# Reshaping a minibinder's interface with a photolyase domain

The target was the photolyase/cryptochrome alpha/beta domain of deoxyribodipyrimidine photo-lyase from Buchnera aphidicola subsp. Baizongia pistaciae: NVNLMWFRNDLRLSDNSALHFSCRNNASTVLALFIATPKQWERHCLAPKKKMLIYKNIVALKKKITELGIIFYYYESTDYLESTNYIIEFCKIHKVTSIFFNLEYEFYERQRDKIIKKKLKKNNIIINCFHDSVL

The starting design was an 80-residue minibinder: SVAREARDLARAILFILENFGLDSEGIRLTIVEALEQMLKKLEKGSFAWNAHKRLQDGIKNGLSYETVVRLAEELLATVQ

Predicted structure:
């Protein structure tokens, strides 16, 4: 079995439900993926300093994830539609059987997740979603 | 302080270039925007202002990764 940990805004190892459960079965291979969507960051009016911080956090996360023996994949996508298509192709190429991610509650992100859940189900990929309480 | 802010930005730019390269439109835009905000805080024509401007223009004009990194290193040296 191949578990995909899909990082979104939860770029951390600690207090991360989806990451914890993706790694719980030692017999499963774990892959990690982050997809940057710079045009979506523009829609949220992120300041340049905040965008710089996101890039720095991605590098720090990649280092920590790699130290755990997990391959960390990075992709830059033009928008959420391309992101959903990329995830499906990624899953096909890497033979992913289960995907893990923490729920997001804002409108555009919920719509993205609604679309990807439909596509994942169509491709027989088990979906594992978590309420990750981060204040 | 403005001086610390400039050092932090120069270090962040080098860090990002080293880890992601310069092929990403998102990264190019982010760096150019960050430099624009810093340029507004610096005295026009100062050594620091000129170093920031050369780097920003280099990215906007599509200079090579190697040249942009060199300009970023010169920027860091100027603001340290």
């Amino acid at each position: 079995n191949v578990n995909l940990m899909w990082f979104r805004n939860d770029l951390r190892l600690s207090d991360n439900s989806a990451l914890h459960f993706s790694c719980r079965n030692n017999a499963s291979t774990v892959l990690a993926l982050f997809i940057a969507t710079p045009k979506q960051w523009e829609r949220h009016c992120l300041a340049p300093k905040k965008k710089m911080l996101i890039y720095k956090n991605i590098v720090a996360l990649k280092k920590k994830i790699t130290e755990l023996g997990i391959i960390f994949y990075y992709y830059e996508s033009t928008d959420y539609l391309e992101s959903t298509n990329y995830i499906i192709e990624f899953c096909k190429i890497h033979k992913v059987t289960s995907i893990f991610f923490n729920l997001e509650y804002e409108f555009y992100e919920r719509q993205r997740d609604k679309i990807i859940k439909k596509k994942l189900k169509k491709n027989n990929i088990i979906i594992n979603c978590f309420h990750d309480s981060v204040l | 302080s403005v001086a610390r802010e400039a050092r932090d930005l120069a270090r962040a730019i080098l860090f990002i270039l080293e880890n992601f390269g310069l092929d990403s439109e998102g990264i190019r835009l982010t760096i150019v925007e960050a430099l624009e905000q810093m340029l507004k805080k610096l005295e026009k024509g100062s050594f620091a202002w000129n170093a920031h401007k050369r780097l920003q223009d280099g990215i906007k004009n599509g200079l090579s990764y190697e040249t942009v990194v060199r300009l970023a290193e010169e920027l860091l040296a100027t603001v340290q």

The site on the target was mostly helical. P48, M52, Y55, I58 and V59 offered a largely nonpolar surface, bordered by E42 and several lysines, while Y74 and E76 lay in neighboring strand structure. The binder met it with helices 1 and 2 and the loop between them.

All structures and effects on binding described here were computed, not measured. Each mutant was compared with its parent, the best design up to that point.

## Helix 2 and the surface around target P48 and M52

E33I+Q37Y was computed to be unfavorable. Binder E33 had formed a salt bridge with target K51, despite lying near the like-charged E42. Isoleucine touched E42 but gave up the bridge, a plausible cost, while tyrosine at binder position 37 simply retained the contact with target P48.

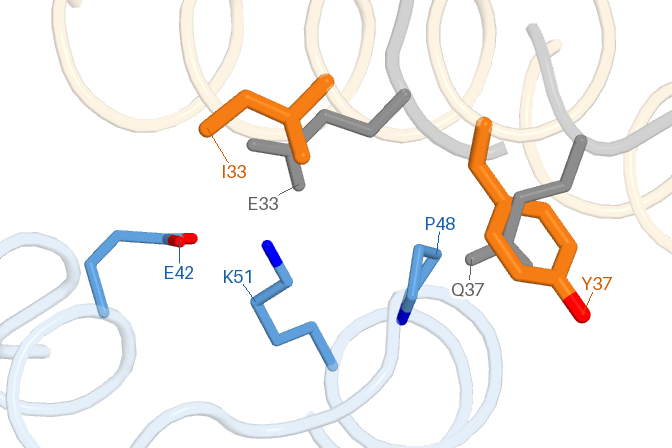
E33I+Q37Y is shown with target E42, P48 and K51, with old side chains gray, new ones orange and target residues blue. Each close-up shows one of several predicted models, with close polar atoms joined by dashes; the text follows the consensus of the predictions, so the two can differ.

For A12Y+G26N+L29K+T30E, the computed effect was strongly unfavorable. In the parent, the backbone of G26 hydrogen-bonded to target E76, and T30 nestled against target K51, M52 and Y55. The mutant could not be placed reliably, perhaps because larger polar groups did not fit these close approaches.

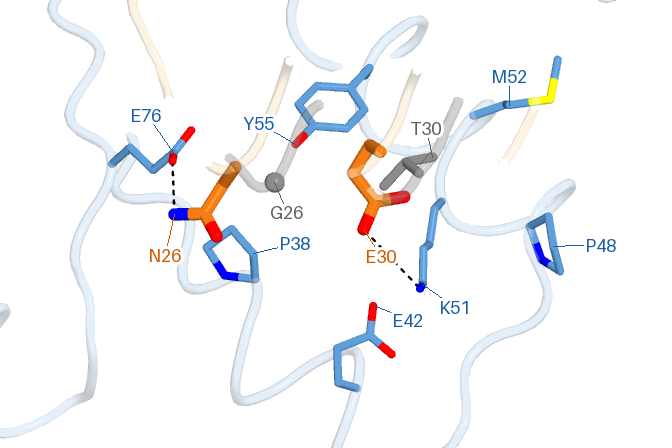
T30E and G26N are shown with target residues including K51, M52, Y55 and E76.

I13L+F20M+I31Y+A34Q was also computed to be highly unfavorable. Methionine at binder position 20 lost the phenylalanine's contact with target Y55, and binder Q37 left target P48. Yet the new Q34 reached target P48, M52 and the K49 backbone, so the contacts did not readily explain so large a penalty.

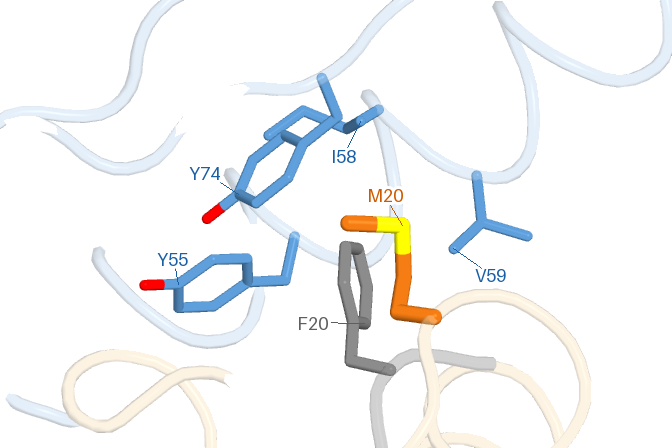
F20M is shown among target Y55, I58, V59 and Y74.

The I13Y+G26F+Q37I mutant was computed to be unfavorable. The ring at binder position 26 touched target P38, W41, E42, K51 and Y55, but the backbone hydrogen bond to E76 disappeared. Binder F20 and T30 also lost target Y55, suggesting that the added bulk disturbed existing packing.

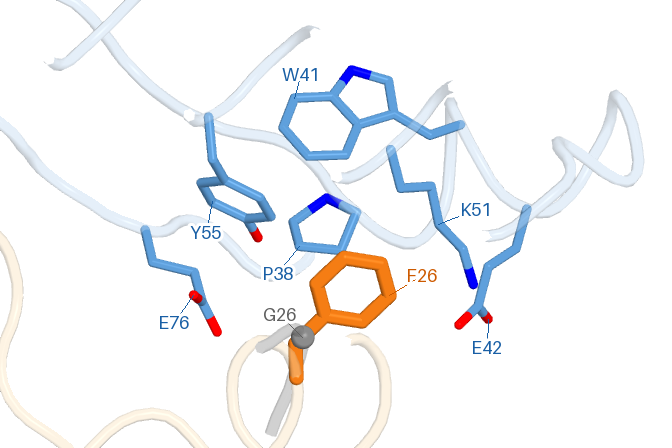
G26F is shown with target P38, W41, E42, K51, Y55 and E76.

Combining T30F+E33I+A34Y gave a strongly unfavorable computed result. No dependable binding arrangement emerged. Aromatic rings may have crowded the face of helix 2 lying against target P48 and M52, and isoleucine could not replace the salt bridge to target K51.

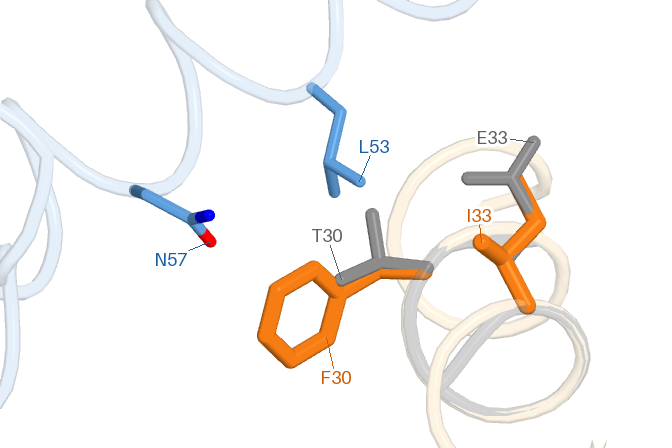
T30F and E33I are shown with target L53 and N57, the old binder overlaid on the new pose.

## Helix 1, the loop and the surface around target Y55 and V59

N19V+S24D was computed to be very unfavorable. Binder N19 had rested on target V59, and S24 in the loop had hydrogen-bonded to target E76. Aspartate might have repelled that glutamate, but the mutant's position was too uncertain to establish a cause.

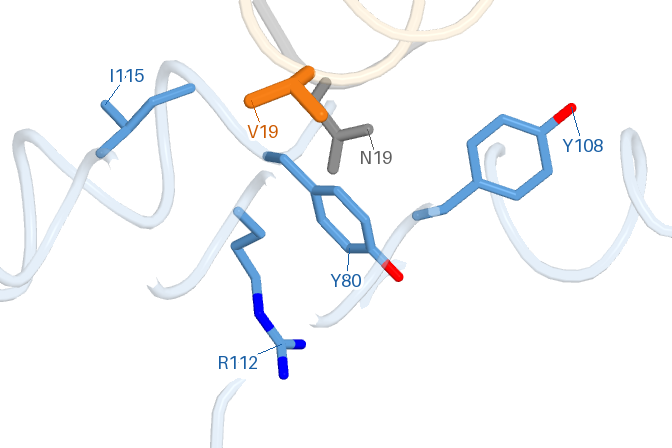
N19V is shown with target Y80, Y108, R112 and I115, the old binder overlaid on the new pose.

E5Y+F20I+S24G was computed to be favorable and became the parent. Binder I20 kept target Y55, V59 and Y74 but lost I58, G24 gave up the serine's hydrogen bond, and Y5 made no lasting contact. Elsewhere, binder A12 and F15 reached target K56 and K63, respectively, and N19 gained a backbone hydrogen bond with target K62. The smaller residues at 20 and 24 may have let helix 1 settle differently.

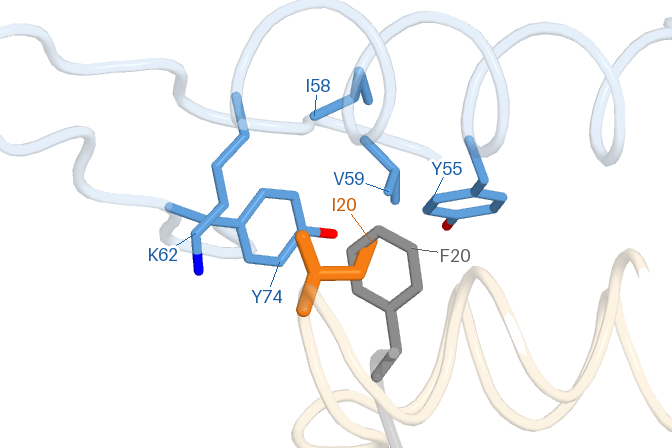
F20I is shown among target Y55, I58, V59, K62 and Y74.

On this parent, I13Y+T30E was computed to be strongly unfavorable. Binder I13 had only grazed target M52, whereas T30 lay against K51, M52 and Y55. The mutant had no reliable placement, possibly reflecting the cost of burying a carboxylate at position 30.

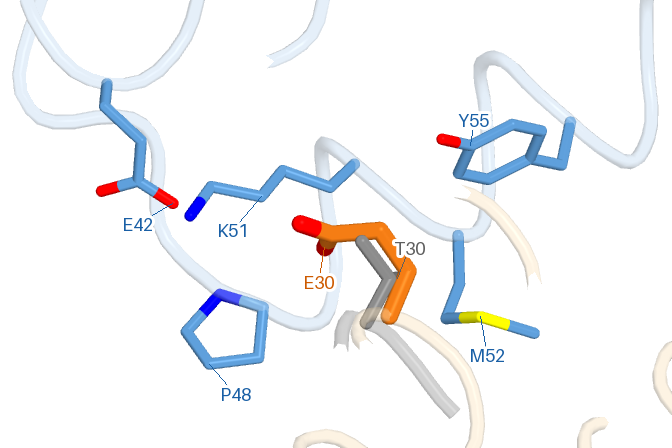
T30E is shown with target E42, P48, K51, M52 and Y55.

The computed effect of Y5E+F15E was favorable, and both substitutions were carried forward. Binder F15 had leaned on target V59 and K63, and glutamate instead formed a salt bridge with K63. Position 5 had no lasting contact before or after, making the new charge pair the likelier explanation, though it was not tested alone.

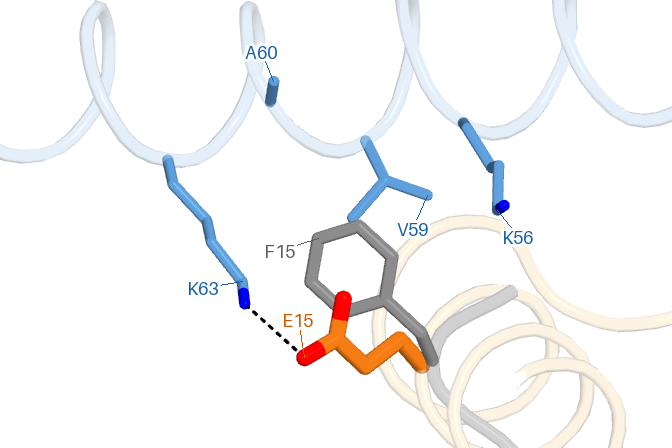
F15E is shown with target K56, V59, A60 and K63.

N19M+I20M+A34V was computed to be about neutral, so the parent stayed. Binder M19 added packing against target K62 and K63, M20 against target I58 and V59, and V34 against target P48. Broader nonpolar contact did not by itself improve predicted binding.

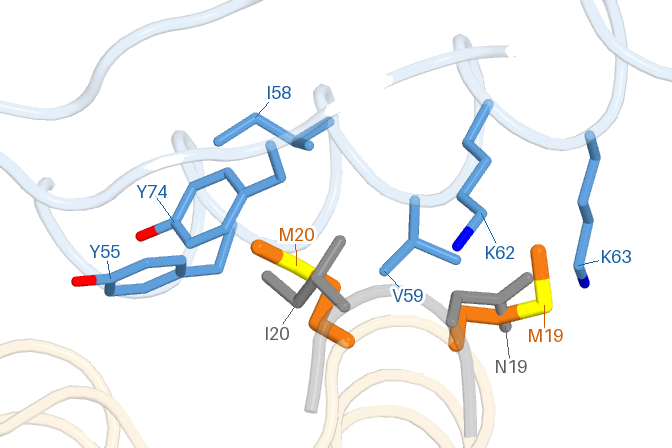
I20M and N19M are shown with target Y55, I58, V59, K62, K63 and Y74.

Little computed change followed E15D+I20L+E25P+G26S, which was not kept. Binder D15 preserved the bridge to target K63, and L20 traded target Y55 for I58 and V59. Proline, which lacks an amide hydrogen, lost position 25's backbone bond to target E76, while the small S26 kept its own and hydrogen-bonded to target Y55.

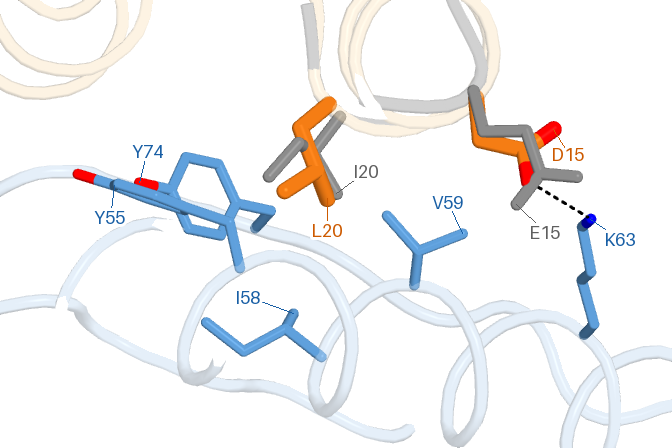
I20L and E15D are shown with target Y55, I58, V59, K63 and Y74.

N19V+A34S was likewise computed to be roughly neutral and was set aside. Binder V19 retained target V59 and the backbone bond with K62, while S34 touched target M52 as alanine had. Valine at 19 was therefore tolerable in this setting.

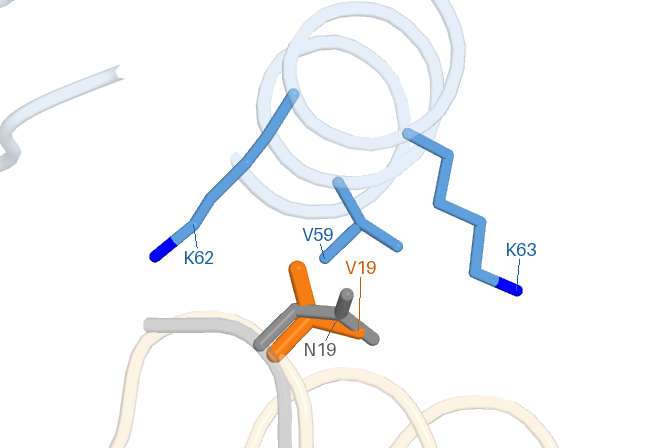
N19V is shown beside target V59, K62 and K63.

## The turn into helix 2 and target Y74 and E76

G24N+E25K+I27K+T30S was computed to be highly unfavorable. Binder K27 preserved the isoleucine's contacts, but K25 lost the backbone bond to target E76. S30, lacking threonine's methyl group, lost target K51 and M52, which may have loosened the middle of the interface.

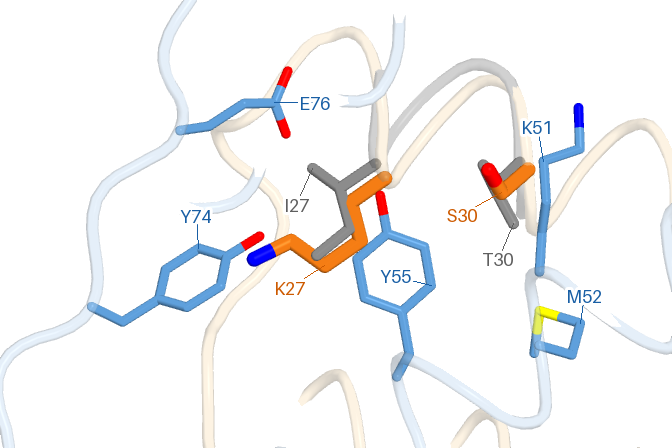
I27K and T30S are shown with target K51, M52, Y55, Y74 and E76.

A strongly unfavorable effect was also computed for A12E+I16Y+D23V+G26N. The complex could not be modelled with confidence. Tyrosine may have been too large where binder I16 met target M52 and Y55, and asparagine may have crowded the approach of binder position 26 to target E76.

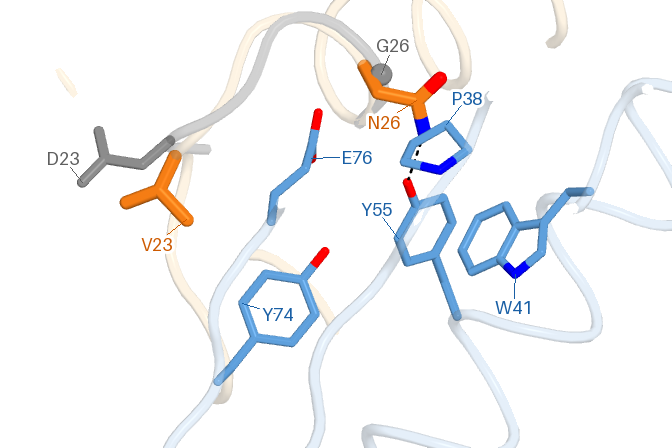
G26N and D23V are shown with target P38, W41, Y55, Y74 and E76.

I20L+G24D+L29K+A34S was computed to be slightly favorable and became the parent. Binder K29 formed a salt bridge with target E42 where leucine had made no steady contact. L20 exchanged target Y55 for I58 and V59 while keeping Y74, and S34 stayed on target M52. Binder D24 sat near the like-charged target E76, perhaps offsetting part of the gain.

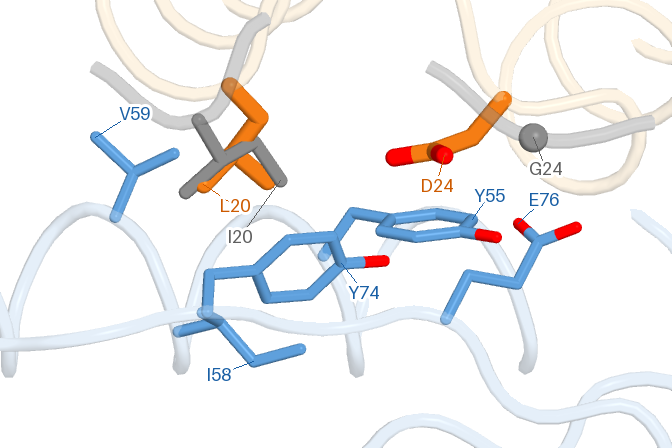
I20L and G24D are shown with target Y55, I58, V59, Y74 and E76.

## The central packing and its edges

Against that parent, L20I+I27V+T30A was computed to be unfavorable. Binder I20 regained target Y55, but the shorter V27 lost target Y74, and A30 lost target K51 and M52. As with serine earlier, trimming position 30 appeared to remove useful packing.

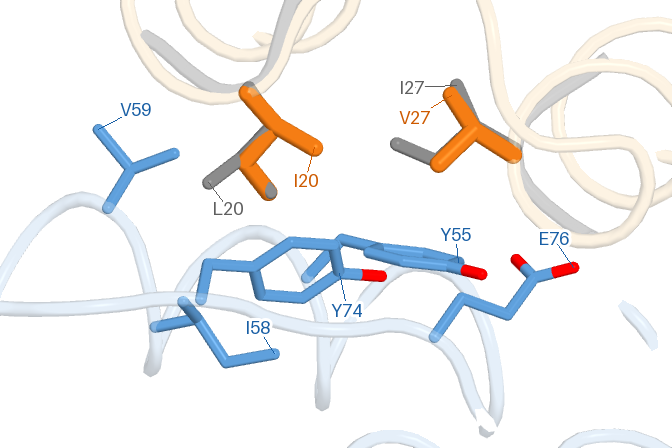
L20I and I27V are shown with target Y55, I58, V59, Y74 and E76.

For L20T+K41W, the computed outcome was very unfavorable. Although tryptophan removed a positive charge near target K49, no trustworthy pose was found. The small, polar threonine probably suited target I58, V59 and Y74 poorly, though the tryptophan could also have contributed.

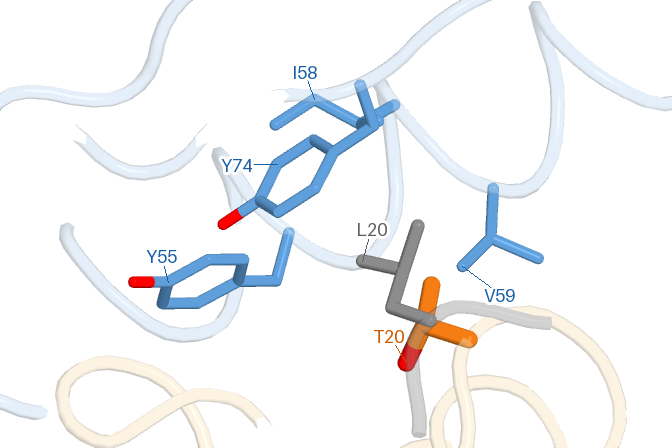
L20T is shown among target Y55, I58, V59 and Y74.

D24N+G26V+Q37E was computed to be strongly unfavorable. Binder N24 relieved the like-charge pairing with target E76, but binder E25 now approached that residue. V26 gained packing, including target P38 and W41, yet lost the backbone bond to Y55, while binder E37 stayed on target P48. A branched side chain at 26 may have displaced the start of helix 2.

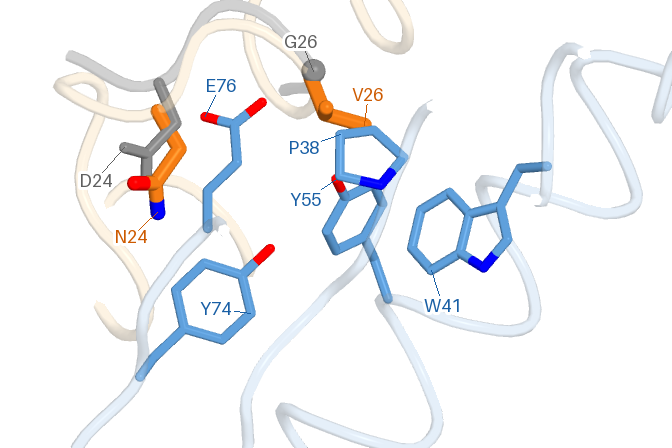
G26V and D24N are shown with target P38, W41, Y55, Y74 and E76.

E5Y+L20V+T30V+Q37Y had a highly unfavorable computed effect. Its placement was uncertain, so contacts could not identify the cause. Valine shortened the binder's reach at position 20, and at 30 it kept threonine's shape but removed the hydroxyl.

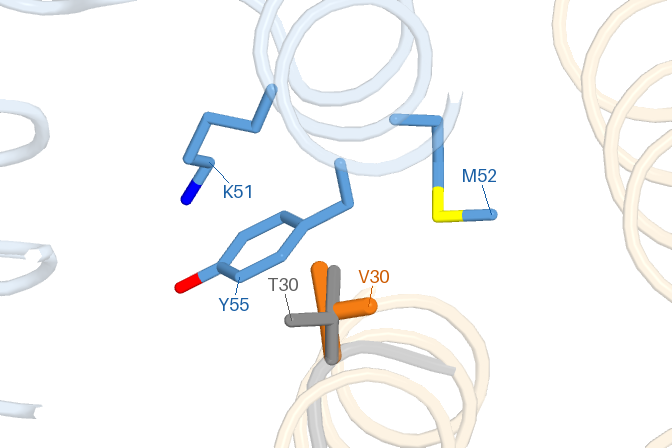
T30V is shown with target K51, M52 and Y55, the old binder overlaid on the new pose.

## The whole interface

The best design carried F15E+F20L+S24D+L29K+A34S relative to the start. It was computed to be far more favorable than the starting design, with a confidently predicted interface.

Its sequence was: SVAREARDLARAILEILENLGLDDEGIRKTIVESLEQMLKKLEKGSFAWNAHKRLQDGIKNGLSYETVVRLAEELLATVQ

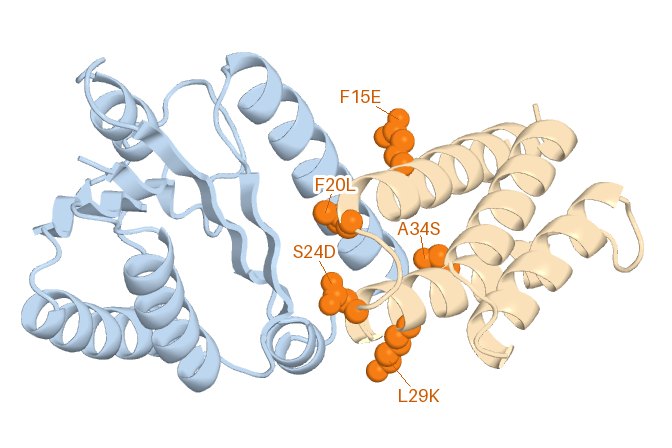
The final complex is shown with the target pale blue, the binder pale orange and side chains that differ from the start as orange spheres.

The predictions favored a center of medium-sized aliphatic side chains, with binder I16, L20 and I27 covering target M52, Y55, I58, V59 and Y74. Isoleucine and methionine were also accommodated at 20 in some combinations, whereas mutants with valine or threonine there fared badly. Threonine appeared preferred at binder position 30, since every mutant replacing it was unfavorable, although none changed it alone. At position 26, glycine or a small serine preserved hydrogen bonding to target Y55 and E76.

Around that center, the predictions favored complementary charges: an acid at binder position 15 for target K63, lysine at 29 for target E42, and glutamate at 33 for target K51. They argued against bulk at 26, replacing T30, shortening the central nonpolar side chains, and trading backbone hydrogen bonds for extra packing.